Side-chain requirements of a minibinder designed against CyaY

The starting design is a 64-residue minibinder that rests its second and third helices, together with a loop, against the iron-sulfur cluster assembly protein CyaY of Mannheimia succiniciproducens. Nothing here has been assayed: all structures and effects on binding are a model's predictions.

Target sequence: MNIAEFHQNIDQIWDSIEEQLENQDIDADCERQGAVFTITFENRTQIVINKQEPLLELWLASKLGGFHFSYKNGDWLNYEGKRFWDCLAQACAAHGEEVSFA

Starting design: SLRAKLYRKLAQLPPTEEHFVRKVKSRIEEKENDGEATKKQVDRFIEILIKFVEQMLRRYKMLQ

Predicted starting complex, target first:
């Protein structure tokens, strides 16, 4: 994965997050600022997703802690092999919103 | 130096970030040992990493 592919892939992920939260009527606001995507929930807590370009990694921070993902065989996987989308759903649940990501 | 600043910031991360810390240090060594990389390119790489680590530290501070 080169740098251009890295940004394109993650931008699609960010677009998909916004779309899926809206389609499921999740009460959350999304904001993009540079390399950072922030989800703010009604209870005022946040999930932060950050492009770590020098490492070609995606960082996910929530009440559950911080998780790092690398792109492998079409999926973003952390050190333990867990998928980004599964970890994001778990993080949203910890913030009080049950959401399914496809 | 920029490298010294980054390493001081990395030392402030919680123990759960040990794998990330090792990966960052390895990538800097790889970049510095790349015969094609200029000092300016290495410095820029380190500057960007410092920003990420500072953001991580701010987030972990809010969790305390």
């Amino acid at each position: 994965m080169n740098i251009a592919e890295f940004h394109q892939n993650i931008d699609q992920i960010w677009d998909s997050i916004e779309e899926q939260l809206e389609n499921q009527d999740i009460d959350a606001d999304c904001e993009r600022q540079g390399a950072v995507f922030t989800i703010t929930f009604e209870n005022r807590t946040q999930i932060v997703i950050n492009k770590q370009e020098p490492l070609l990694e995606l960082w996910l921070a929530s009440k559950l802690g911080g998780f790092h993902f690398s792109y492998k065989n079409g999926d973003w996987l952390n050190y333990e092999g867990k998928r980004f989308w599964d970890c994001l759903a778990q993080a949203c649940a910890a913030h009080g919103e049950e959401v399914s990501f496809a | 130096s920029l490298r010294a600043k980054l390493y001081r910031k990395l030392a402030q991360l919680p123990p759960t970030e040990e794998h990330f810390v090792r990966k960052v240090k390895s990538r800097i060594e790889e970049k510095e040992n790349d015969g094609e990389a200029t000092k300016k390119q290495v410095d820029r790489f380190i500057e960007i990493l410092i920003k990420f680590v500072e953001q991580m530290l701010r987030r972990y501070k809010m969790l305390q």

The binder covers a strand surface that includes target V48, E57, W59 and H68, along with the adjoining helical residues P54 and L55. Each candidate is compared with the baseline, meaning the best design up to that point, and all mutations are in the binder.

The first candidate, M56E, replaces a helix 3 methionine lying against target W59 and H68. Computed against the baseline, it is strongly negative for binding. No reliable placement emerges, probably because a carboxylate is costly to bury against these rings.

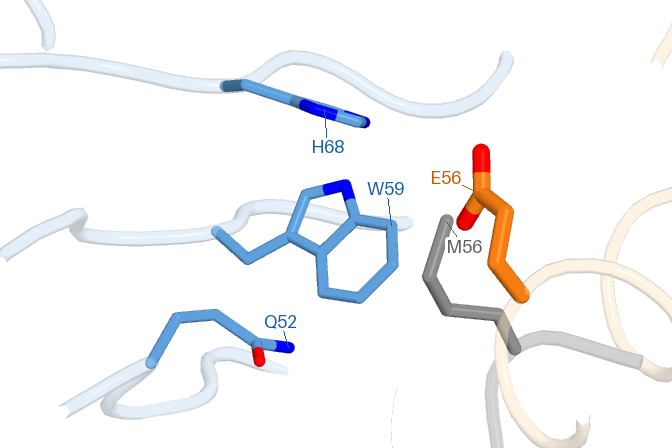
M56E beside target Q52, W59 and H68, with the old side chain gray, the new one orange and target residues blue. These views use one predicted model apiece and draw its polar contacts as dashes; the text follows the consensus of the predictions, so the two can differ.

K23N shortens a helix 2 lysine that leans on target E57 and forms a salt bridge with it. This candidate is predicted to bind far worse, and its position on the target becomes uncertain. Asparagine presumably lacks both the reach and the charge to pair with the glutamate.

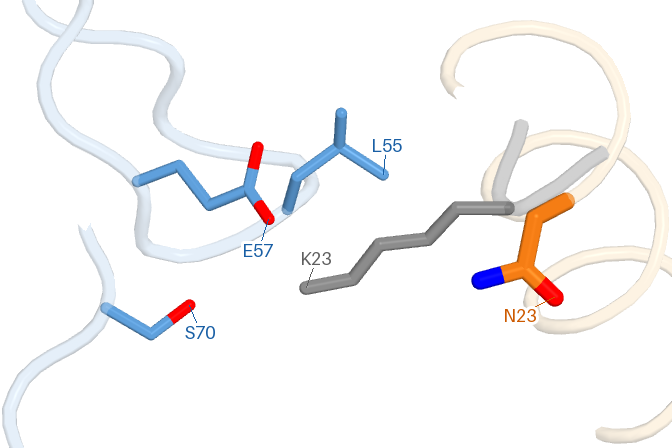
K23N laid onto the baseline pose, near target L55, E57 and S70.

R27W and F52E are made together. Binder R27 hydrogen-bonds to the backbone of target P54 and touches L55, while binder F52 covers target N50, K51, Q52 and P54. The pair leaves a much weaker predicted binder, without a dependable pose. Burial of a new charge may be responsible, although this candidate cannot separate the mutations.

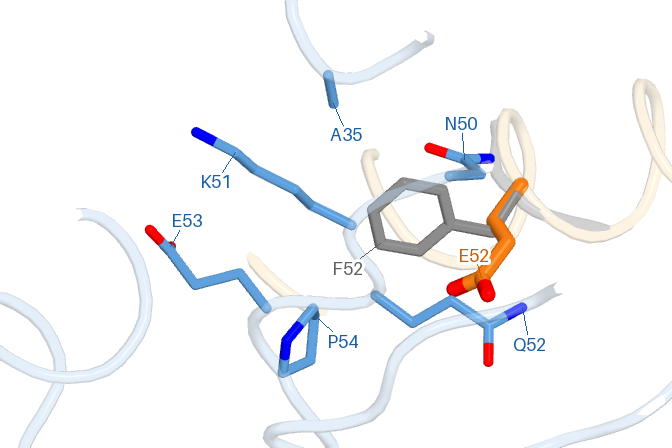
F52E laid onto the baseline pose, near target N50, K51, Q52 and P54.

L49V with Q55Y alters a leucine touching target P54 and L55 and a glutamine hydrogen-bonded to target N50, both on helix 3. Against the baseline, the pair is expected to lose on binding. The valine makes no lasting contact, while the tyrosine meets target V36, V48, N50 and W59. The pose shifts, drawing binder F52 off target K51 and P54, and binder M56 off target H68. The new contacts apparently fail to repay these losses.

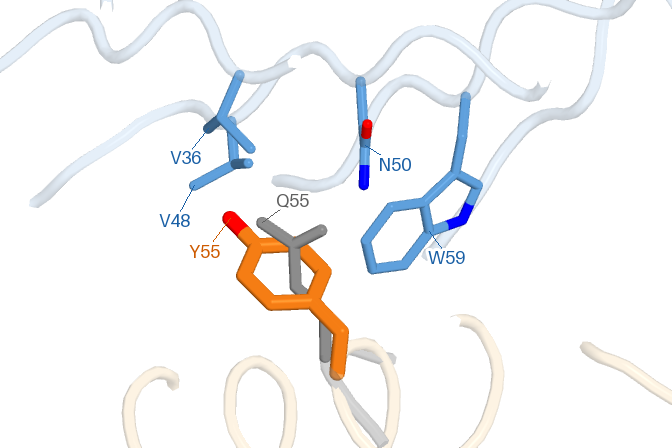
Q55Y among target V36, V48, N50 and W59.

F52W and M56Y enlarge the phenylalanine beside target P54 and the methionine on target W59 and H68. Compared with the baseline, they produce far looser modelled binding. The binder cannot be placed with confidence, perhaps because larger rings on successive helical turns crowd the interface.

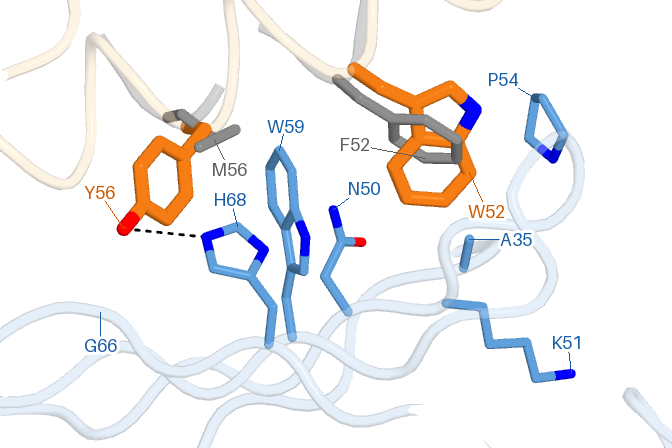
F52W and M56Y near target N50, P54, W59 and H68.

E17L changes a loop glutamate that rests on target H68 and hydrogen-bonds to it. The computed effect is strongly negative for binding, and no settled arrangement is found. Leucine offers similar bulk but cannot accept a hydrogen bond, which suggests that the polar interaction matters.

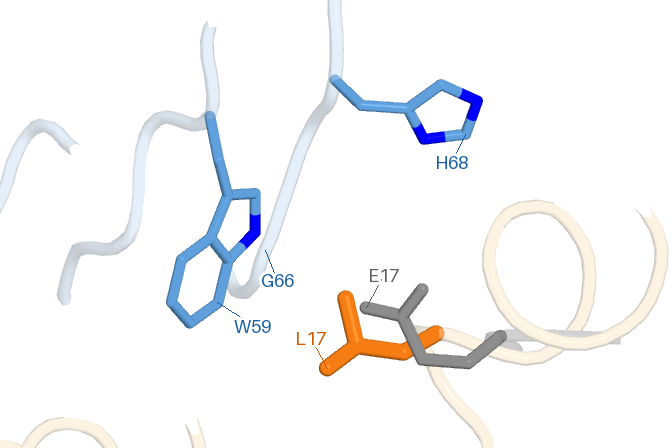
E17L beside target W59, G66 and H68.

E17P substitutes proline for the same partner of target H68. This candidate is also predicted to bind far worse, again without a trustworthy pose. Loss of the hydrogen bond would explain both results, and proline may additionally constrain the loop.

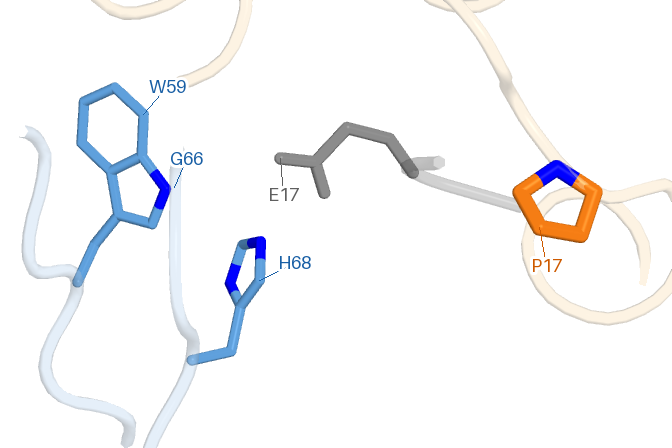
E17P laid onto the baseline pose, near target W59, G66 and H68.

F20E exchanges the helix 2 phenylalanine spanning target L55 and H68 for glutamate. It leaves a much weaker binder in the prediction, with its docking unresolved. The likely cost is lost nonpolar surface, compounded by a negative charge near target E57.

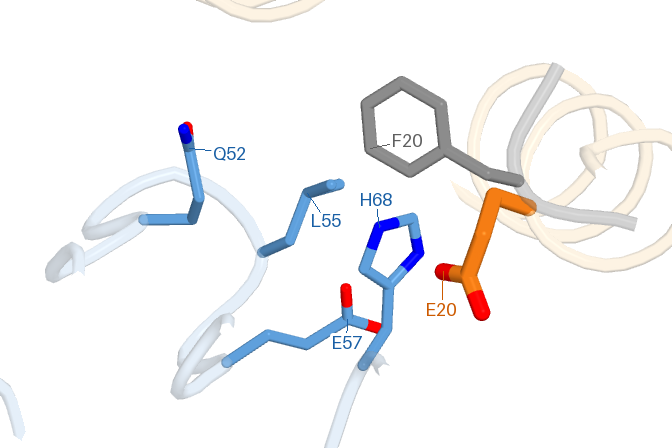
F20E among target Q52, L55, E57 and H68.

F52M puts methionine in place of the ring lying over target N50, K51, Q52 and P54. Against the baseline, it is expected to win on binding, and it is carried forward. The methionine contacts target Q52, P54 and L55, and binder L63 reaches target A61, although binder R59 loses its hydrogen bond to target Q46. A flexible hydrophobic chain may follow this surface better than a rigid ring.

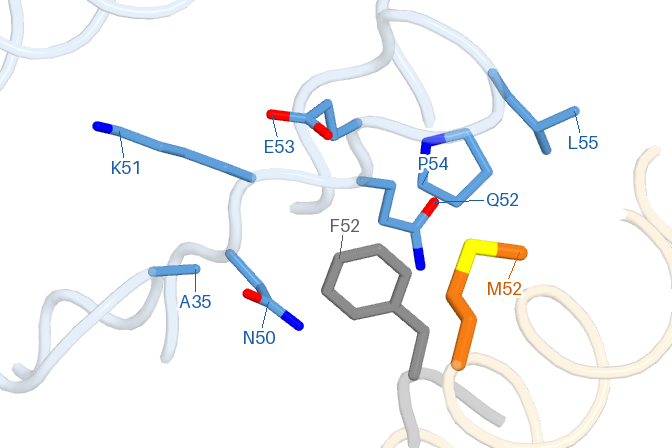
F52M beside target N50, K51, Q52, P54 and L55.

On this new baseline, M56Q replaces the methionine touching target W59 and H68 with a polar residue of similar length. It produces looser predicted binding. The glutamine retains target W59 but loses H68, and, like the earlier glutamate, is probably too polar for the site.

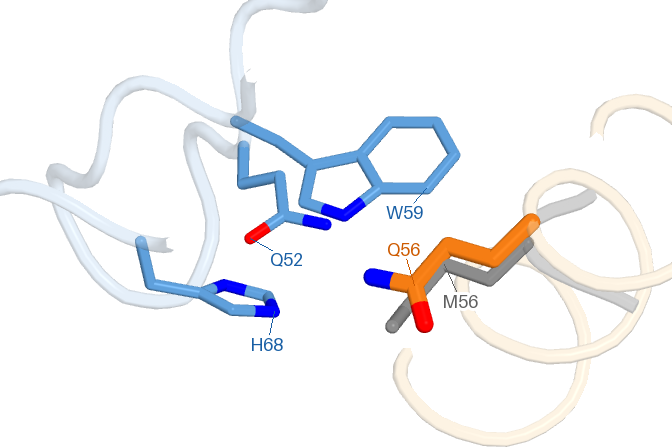
M56Q beside target Q52, W59 and H68.

R27W now appears alone, at a helix 2 arginine that in this baseline rests on target L55. The computed comparison is essentially flat for binding, so arginine stays. Tryptophan keeps the same contact. Binder T16 gains contacts with target G65 and G66 while binder K23 and L49 give some up, changes that may cancel. This tolerance points to F52E as the likelier liability in the earlier pair, although the baseline differs.

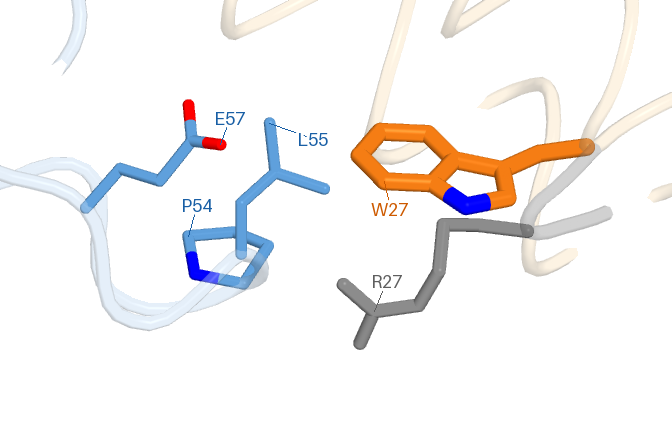
R27W beside target P54, L55 and E57.

T16F places an aromatic ring at a loop position where threonine has no persistent target contact. The candidate is predicted to bind better and becomes the baseline. The phenylalanine lies over target G65 and G66, whose lack of side chains plausibly lets a flat ring approach the backbone. Binder Y60 also switches its hydrogen bond from the backbone of target G66 to W59, while settling against G66.

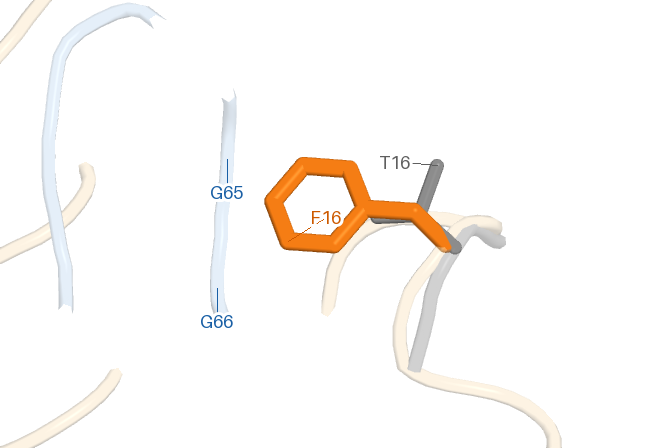
T16F beside target G65 and G66.

Y60G removes that helix 3 tyrosine, with its hydrogen bond to target W59 and its packing against W59 and G66. It leaves a far weaker modelled binder that has no well-defined pose. Glycine can replace none of these interactions and may also destabilize the helix.

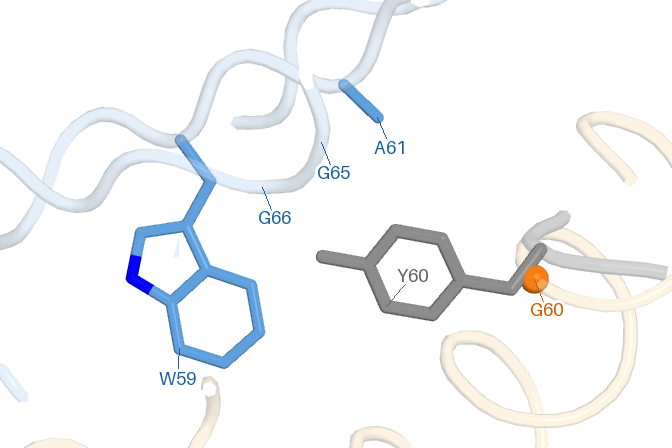
Y60G near target W59, A61, G65 and G66.

I48A and R59I change an isoleucine on target P54 and an arginine lying across target V48 and W59. Against the baseline, the pair is expected to win by a wide margin, and both mutations are kept. Each new residue retains the same partners, while binder K23 loses a hydrogen bond to target S70 and binder Y60 leaves target G66, so the contacts do not explain the gain. Isoleucine may suit the nonpolar patch better than arginine, but neither mutation can be credited alone.

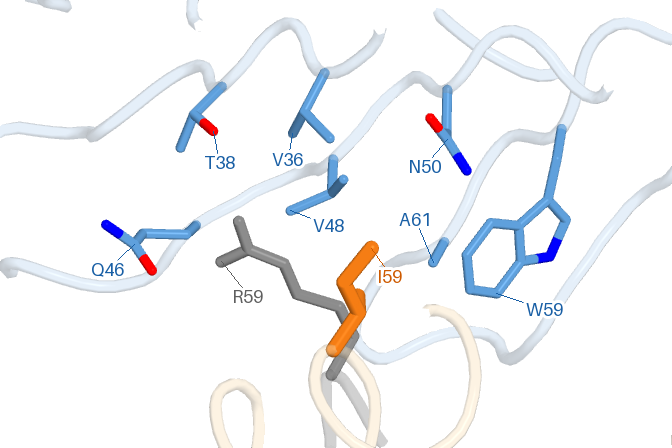
R59I among target Q46, V48, W59 and A61.

F20W enlarges the ring that spans target L55 and H68. Compared with the baseline, it produces roughly equivalent predicted binding, and phenylalanine is retained. Tryptophan preserves the packing and adds hydrogen bonds to target E57 and H68, which perhaps only compensate for the water they displace.

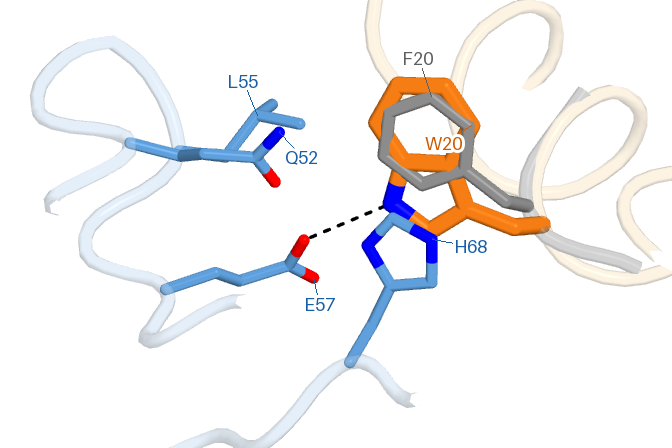
F20W among target Q52, L55, E57 and H68.

F16V and V24R alter the loop ring over target G65 and G66 and a helix 2 valine that only grazes target L55. Computed against the baseline, the pair is negative for binding. The new valine scarcely reaches the glycines, and the new arginine meets target L55 as binder R27 loses it. Reduced cover of the glycines is a plausible cause, although the arginine may contribute.

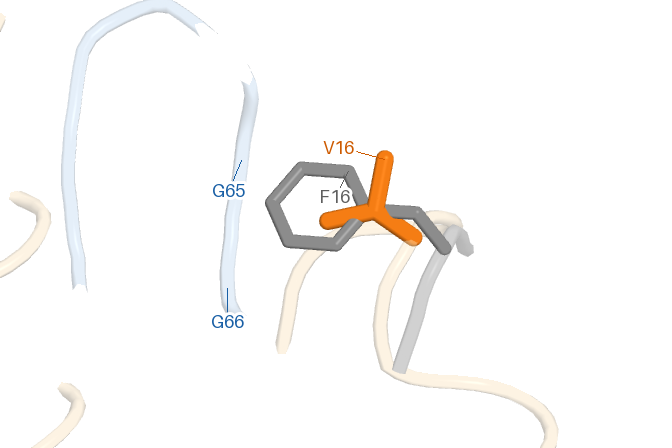
F16V beside target G65 and G66.

F20L and M56F replace the phenylalanine on target L55 and H68 and the methionine on target W59. This candidate is predicted to bind far worse. The leucine holds only target H68, while the new phenylalanine meets target Q52, W59 and H68, and binder M52 slips off target P54. Hydrogen bonds gained elsewhere apparently cannot offset lost packing at position 20, crowding at 56, or both.

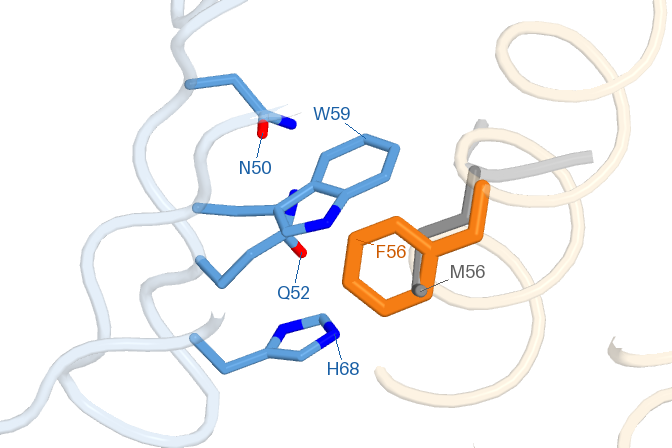
M56F among target N50, Q52, W59 and H68.

H19F and M52H change a helix 2 histidine on target Y79 and the methionine on target Q52, P54 and L55. They leave a weaker predicted binder. The phenylalanine keeps target Y79, but the new histidine reaches only target Q52 and P54. A polar ring may suit this patch less well than methionine, though its effect is not isolated.

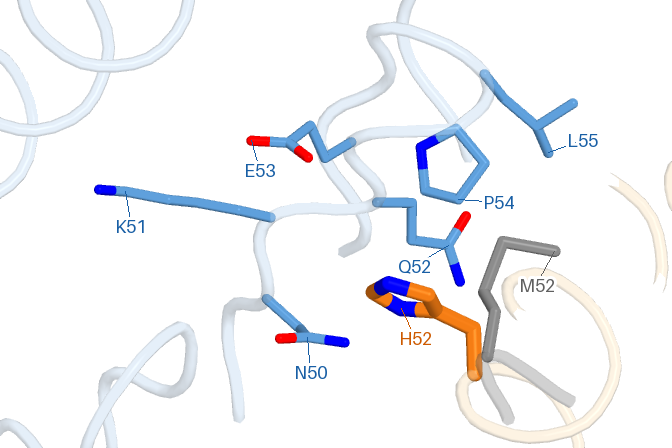
M52H beside target Q52, P54 and L55.

The best design overall carries T16F, I48A, F52M and R59I. It is predicted to bind far better than the starting design, and its interface is modelled with confidence.

Final design: SLRAKLYRKLAQLPPFEEHFVRKVKSRIEEKENDGEATKKQVDRFIEALIKMVEQMLRIYKMLQ

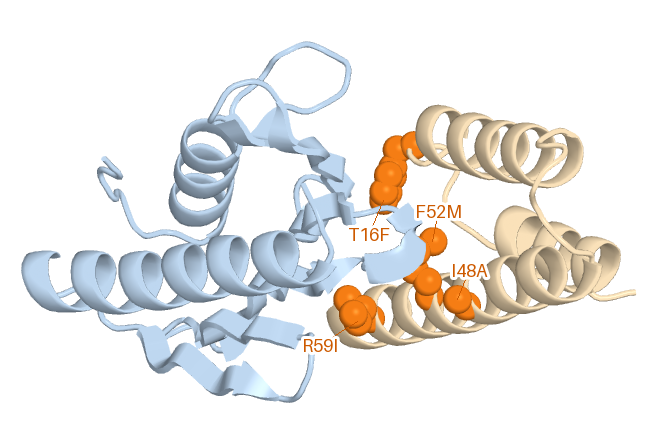
The final complex, with the target pale blue, the binder pale orange and side chains that differ from the start as orange spheres.

For this target, the predictions favor nonpolar cover of two neighboring patches. Target V48 and W59 are served by a binder cluster of methionine at 56, isoleucine at 59 and a hydrogen-bonding tyrosine at 60. Target P54 and L55 are served by a flexible methionine at binder position 52, supported by alanine at 48 and leucine at 49, although the evidence for 48 and 59 is joint. An aromatic residue at binder position 20, either phenylalanine or tryptophan, bridges target L55 and H68.

Around this core, the predictions favor phenylalanine at 16 over target G65 and G66, glutamate at 17 for target H68, and lysine at 23 for target E57, while position 27 accepts arginine or tryptophan. They disfavor acidic residues at binder positions 20, 56 and probably 52, glutamine at 56, and loss of the polar interactions at 17 and 23 or the tyrosine at 60. Larger rings at 52 and 56 also appear best avoided, though these occur only in paired mutations.